# Side chains at a minibinder–lectin interface

The target is a C-type lectin domain-containing protein from oysters (Ostreidae), or possibly one domain of it.

Target sequence: MNGEKNYFGLFFVILAILQTASGHNCYHGWAPYKSHCYYLSTTEVTLKEALEACYNMRADLLEVKDRMEERWLELQFKIRGYVHGVWLGYSDLLQENQFLTISNAEPLNYKHWNSGEPSNTNGREHCVGYSMGTKNWNDCYCTGKLNYVCKK

Starting minibinder: MLFVRVDARRPEAEVFDRRDRSRYTLARRELEERIAATPNFRVDEDAGWAIFRARLGGRDHVLVILFDRPQ

All structures and effects on binding described here are computational predictions, not measurements.

## The target's loops around Leu93 and Ala105

The first variant changes the binder by p.Arg53Val and p.Val62Glu. Arg53 hydrogen-bonds to the backbone of target Ala105, and Val62 packs against target Asn104 and Ala105. The modelled interface is much less stable, so the starting design remains the incumbent. Glu62 keeps its neighbours, but Val53 only grazes target Leu94, and binder Ile51 loses target Ile102. Valine's side chain cannot hydrogen-bond, which may explain part of the cost.

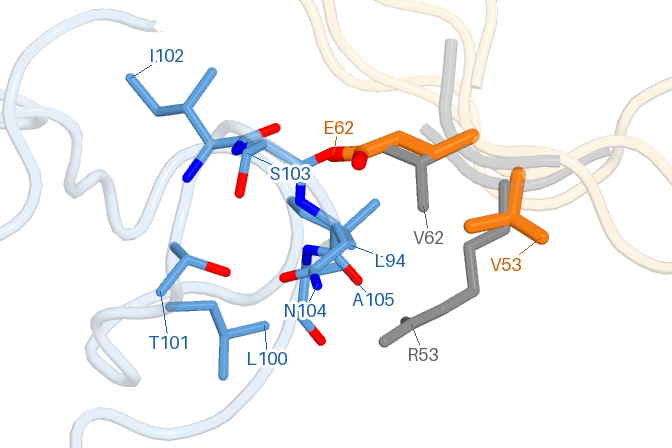
Changes p.Val62Glu and p.Arg53Val near target Leu94, Asn104 and Ala105, with old side chains gray, new ones orange and target residues blue. Throughout, dashed lines are the polar contacts of just the one model drawn; the text follows the consensus of the predictions, so the two can differ.

Next come p.Phe3Lys and p.Trp49Ser. Phe3 lies against target Leu51, Glu52 and Tyr55, while Trp49 spans target Leu47, Leu51, Ser91, Leu93, Ile102 and Cys142. Predicted affinity falls sharply, and the binder cannot be placed reliably. Serine probably leaves the largely hydrophobic tryptophan site unfilled, although the lysine may also contribute.

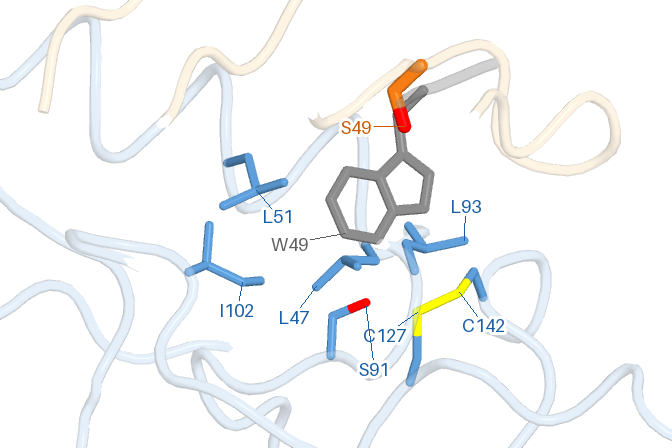
Change p.Trp49Ser among target Leu47, Leu51, Leu93, Ile102 and Cys142.

The changes p.Phe3Tyr, p.Trp49Phe and p.Arg53Phe revisit those two sites and the hydrogen bond to target Ala105. The computed grip loosens greatly. Tyr3 loses target Glu52, and Phe53 trades the hydrogen bond for packing on target Leu94. Phe49 reaches target Cys127 but gives up Leu51, Ser91 and Ile102, suggesting that a single ring cannot cover what the fused rings of tryptophan do.

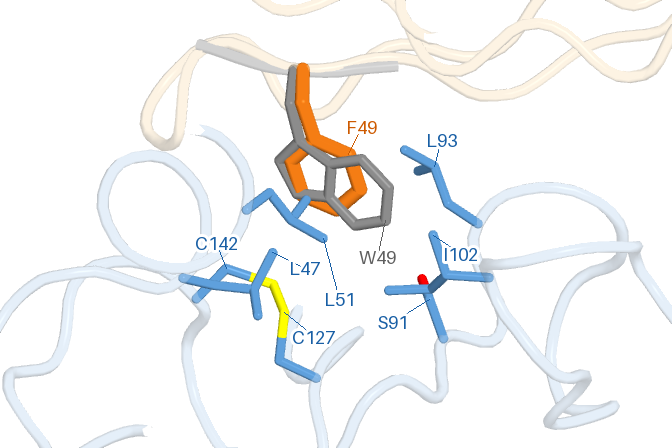
Change p.Trp49Phe with target Leu47, Leu51, Leu93, Cys127 and Cys142.

Another variant combines p.Arg42His, p.Ala47Gln and p.Arg53Phe. Binder Arg42 hydrogen-bonds to the backbone of target Asp92 and Leu93 and forms a salt bridge with target Glu96. Binder Ala47 touches target Cys142, and Arg53 bonds to target Ala105. The predicted interface is far less stable, with no trustworthy binding position. Histidine, shorter and mostly neutral, is probably a poor substitute for Arg42, but the three effects cannot be separated.

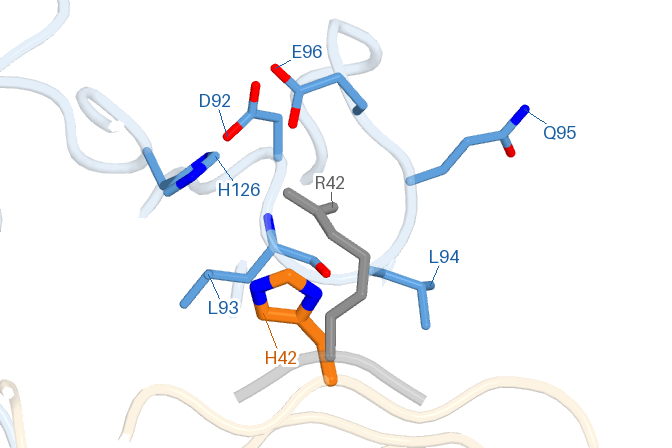
Change p.Arg42His beside target Asp92, Leu93 and Glu96.

Now consider p.Ala47Val, p.Ile51Ala and p.Phe52Met. Ala47 rests on target Cys142, Ile51 packs against target Leu93, Leu94 and Ile102, and Phe52 only brushes target Leu94. Expected affinity drops steeply, and the arrangement of the complex becomes uncertain. Trimming isoleucine to alanine plausibly leaves a gap among those greasy side chains.

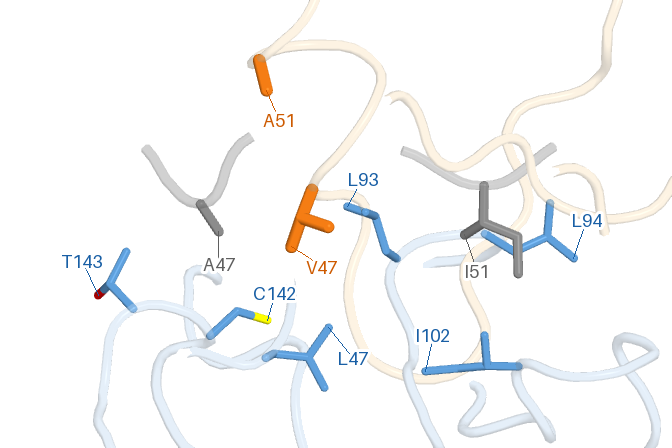
Changes p.Ala47Val and p.Ile51Ala, overlaid on the earlier design's pose, near target Leu93, Leu94, Ile102 and Cys142.

The next set is p.Arg5His, p.Asp44Glu and p.Ala50Gly. Arg5 makes a salt bridge with target Glu52, Asp44 packs on target Leu93, and Ala50 skims that same leucine. The modelled grip is much looser. Glu44 adds target Cys142 and Gly50 still skims Leu93, but His5 scarcely reaches target Glu52. Elsewhere, binder Arg42, Ile51 and Arg53 lose target Asp92, Ile102 and Ala105, respectively. These scattered losses suggest a shifted binder, perhaps because glycine makes its strand more flexible.

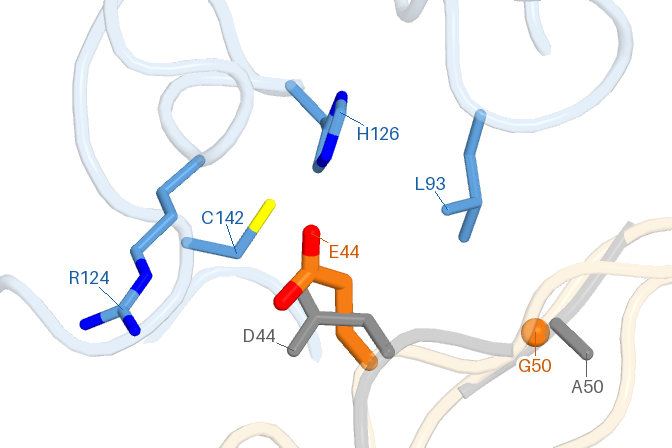
Changes p.Asp44Glu and p.Ala50Gly near target Leu93 and Cys142.

## The helical face from Lys48 to Tyr55

Take p.Phe3Ala, p.Arg18Val and p.Asp68Gln together. Phe3 covers target Leu51, Glu52 and Tyr55, while Arg18 and Asp68 form salt bridges with target Asp60 and Lys48, respectively. The interface is predicted to be more stable, and this variant becomes the incumbent. Ala3, Val18 and the binder's unchanged Val64 and Leu66 all pack on target Tyr55. Gln68 has no steady partner, and binder Arg5 stops packing on target Glu52. Removing the phenyl ring may let several aliphatic side chains close around the tyrosine, outweighing salt bridges that are often worth little when exposed to water.

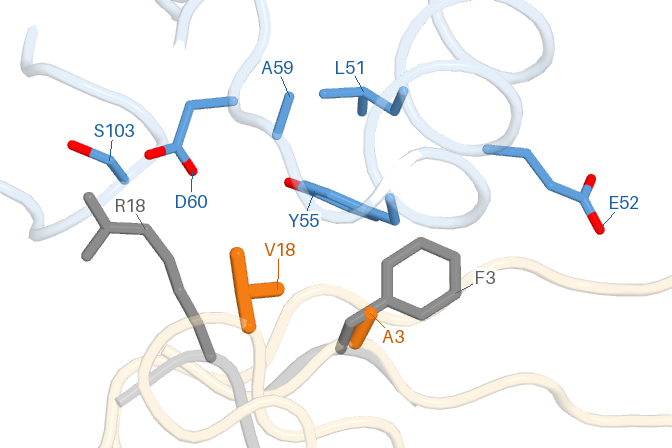
Changes p.Arg18Val and p.Phe3Ala around target Leu51, Glu52, Tyr55 and Asp60.

On this background come p.Ala47Ser, p.Leu66Trp and p.Phe67Trp. Ala47 contacts target Cys142, Leu66 lies across target Lys48, Leu51, Glu52 and Tyr55, and the backbone of Phe67 bonds to target Lys48. Computed affinity decreases greatly. Trp67 keeps the backbone bond, but Trp66 loses target Leu51, and Ser47 only glances off target Lys48, Cys142 and Thr143. The rigid indole at position 66 may fit the helix less closely than leucine.

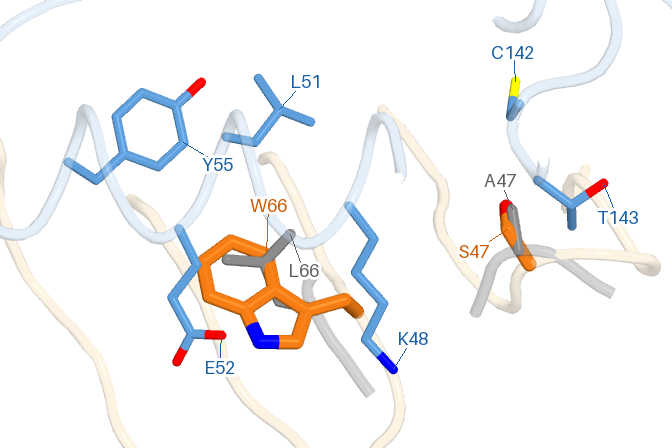
Changes p.Leu66Trp and p.Ala47Ser with target Lys48, Leu51, Tyr55 and Cys142.

## The patch around Leu93 and Ile102

The pair p.Ile51Val and p.Arg53Asn alters one binder strand. Ile51 meets target Leu93, Leu94 and Ile102, while Arg53 leans on target Leu94 and bonds to Ala105. The predicted grip loosens drastically, leaving no dependable model of the complex. Both replacements keep some of the original chemistry but are shorter, so reach may matter here.

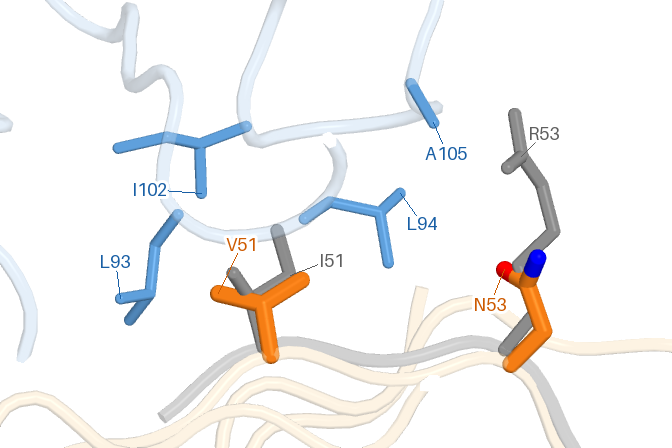
Changes p.Ile51Val and p.Arg53Asn near target Leu93, Leu94, Ile102 and Ala105.

The following variant carries p.Arg19Tyr, p.Ala47Gly and p.Trp49Arg. Arg19 grazes target Ser103 and Asn104, Ala47 touches target Cys142, and Trp49 fills the site between target Leu47, Leu51, Leu93 and Ile102. The computed interface is far less stable, and the binder's placement is unresolved. Arginine is large, but burying its charge among these side chains is probably costly.

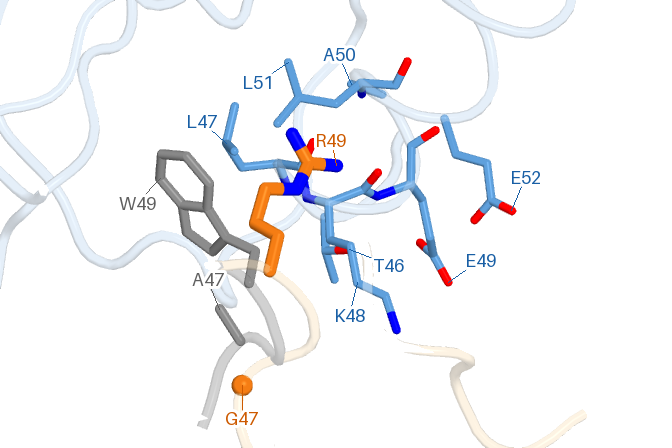
Changes p.Trp49Arg and p.Ala47Gly, overlaid on the earlier design's pose, beside target Leu47, Lys48 and Leu51.

Next are p.Arg42Leu, p.Ile51Met and p.Val62Gln. Arg42 bonds to the backbone of target Asp92 and Leu93, Ile51 sits against target Leu93, Leu94 and Ile102, and Val62 touches target Asn104. Predicted affinity is much lower, again without a convincing pose. Leucine cannot supply arginine's hydrogen bonds, and flexible methionine may match the patch less well than branched isoleucine.

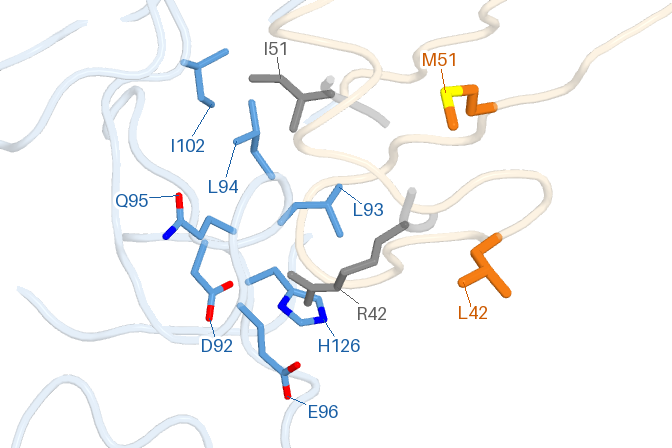
Changes p.Arg42Leu and p.Ile51Met, overlaid on the earlier design's pose, near target Asp92, Leu93, Glu96 and Ile102.

## The surface around Tyr55 and Arg58

With p.Phe52Val and p.Leu66Ala, two binder side chains shrink. Phe52 brushes target Leu94, and Leu66 covers target Lys48, Leu51, Glu52 and Tyr55. The expected grip slackens greatly. Val52 keeps its marginal contact, whereas Ala66 reaches only target Lys48. Lost helix packing is the likelier cause, though the valine could affect the binder's own fold.

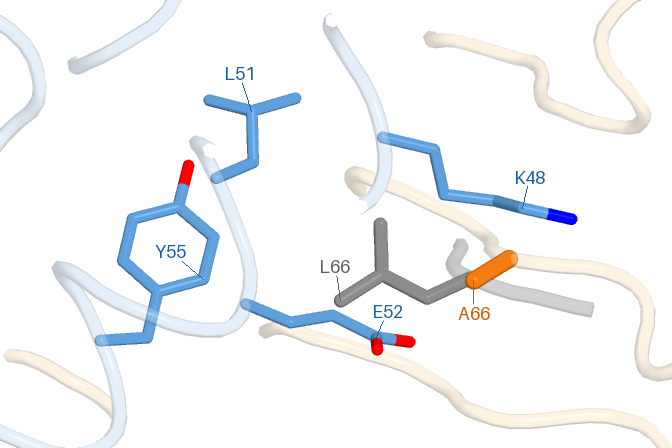
Change p.Leu66Ala facing target Lys48, Leu51, Glu52 and Tyr55.

Another combination is p.Val18Tyr, p.Arg21Gln and p.Leu66Arg. Val18 and Leu66 both pack on target Tyr55. Arg21 packs on target Arg58, bonds to it through the backbone, and lies near the like charge of target Lys152. The modelled interface loses much of its stability, and no reliable pose emerges. A bulky ring and a charged chain may disrupt the packing around Tyr55, and the glutamine's own effect is unknown.

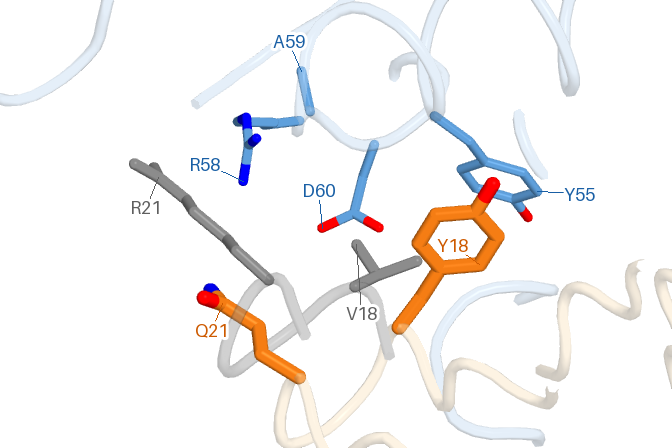
Changes p.Val18Tyr and p.Arg21Gln, overlaid on the earlier design's pose, near target Tyr55 and Arg58.

Then come p.Arg21Gly and p.Ala27Pro. Arg21 lies against target Arg58 and near Lys152, while Ala27 has no regular target partner. Predicted affinity increases, making this the new incumbent. Gly21 hardly meets target Arg58, but the backbones of binder Arg19 and Asp20 now hydrogen-bond to it. Pro27 makes no steady contact. Glycine may relieve charge repulsion and let the adjoining loop settle, although an indirect effect of the proline is possible.

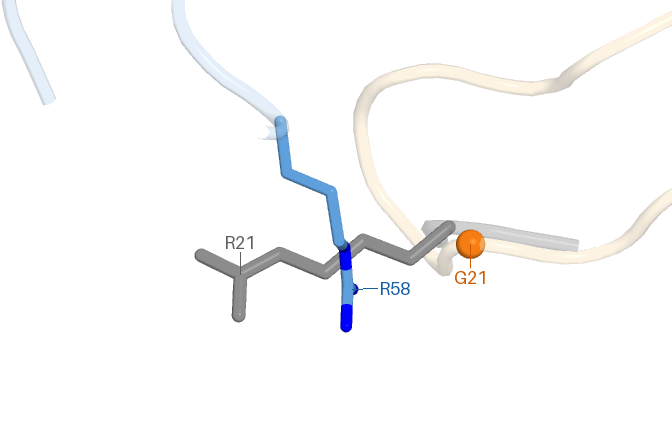
Change p.Arg21Gly next to target Arg58.

To this design are added p.Ala13Val, p.Asp20Thr and p.Phe67Tyr. Ala13 has no steady target contact, while Asp20 and Phe67 use their backbones to bond to target Arg58 and Lys48, respectively. The computed grip tightens, and the variant takes over as incumbent. Thr20 and Tyr67 keep those bonds, and Val13 finds no partner, so the contacts do not explain the gain.

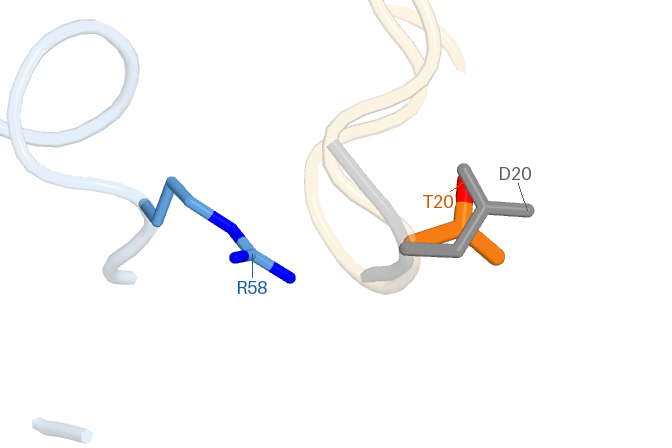
Change p.Asp20Thr next to target Arg58.

## The contacts at Cys142 and Tyr55

The changes p.Ala47Val, p.Val64Ala and p.Arg69Lys follow. Ala47 rests on target Cys142, Val64 packs on target Tyr55, and Arg69 has no lasting target contact. The interface is predicted to be much less stable, so the incumbent stands. Val47 adds target Lys48 and Thr143, and binder Met1 gains target Ile102, but Ala64 barely reaches target Tyr55 and Lys69 stays unengaged. Binder Val18, Arg19 and Thr20 all lose target Arg58. The binder may tilt, with the added contacts failing to make up for the lost ones.

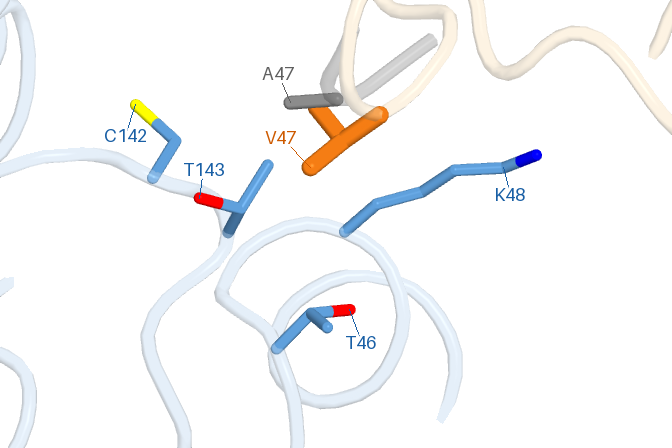
Change p.Ala47Val among target Lys48, Cys142 and Thr143.

## The interface as a whole

The best design carries p.Phe3Ala, p.Ala13Val, p.Arg18Val, p.Asp20Thr, p.Arg21Gly, p.Ala27Pro, p.Phe67Tyr and p.Asp68Gln. It is predicted to bind far better than the starting design, with a confidently modelled interface.

Final sequence: MLAVRVDARRPEVEVFDVRTGSRYTLPRRELEERIAATPNFRVDEDAGWAIFRARLGGRDHVLVILYQRPQ

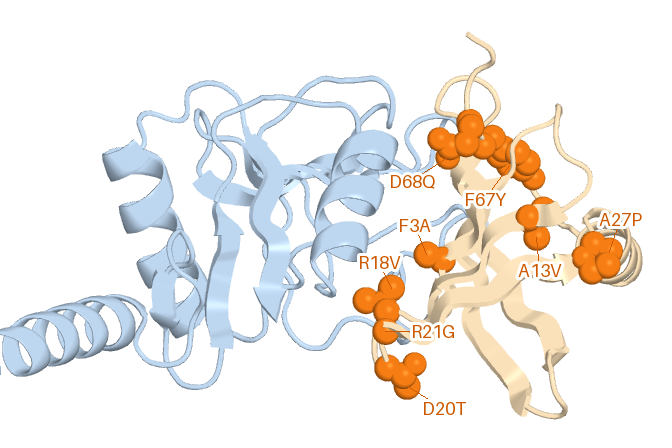
The whole final complex, with the target pale blue, the binder pale orange and side chains that differ from the start shown as orange spheres.

Because every variant combines changes, the preference at any one position is an inference. Around target Leu93 and Ile102, the predictions favor the broad ring of binder Trp49 beside the branched Ile51, with Ala47 against target Cys142. They also favor long hydrogen-bond donors at binder Arg42 and Arg53, reaching the target backbone at Asp92, Leu93 and Ala105.

Around target Tyr55, they favor compact aliphatic side chains at binder Ala3, Val18, Val64 and Leu66. Target Arg58 and Lys48 are met by the binder's backbone, at positions 19 and 20 and at 67, with glycine favored over arginine at 21. The starting salt bridges to target Asp60 and Lys48 appear dispensable, and binder Gln68 ends up hydrogen-bonded to target Glu52.

The predictions argue against shrinking or charging binder positions 49 and 66, straying from isoleucine at 51, removing the arginines at 42 and 53, or crowding target Tyr55 with large rings.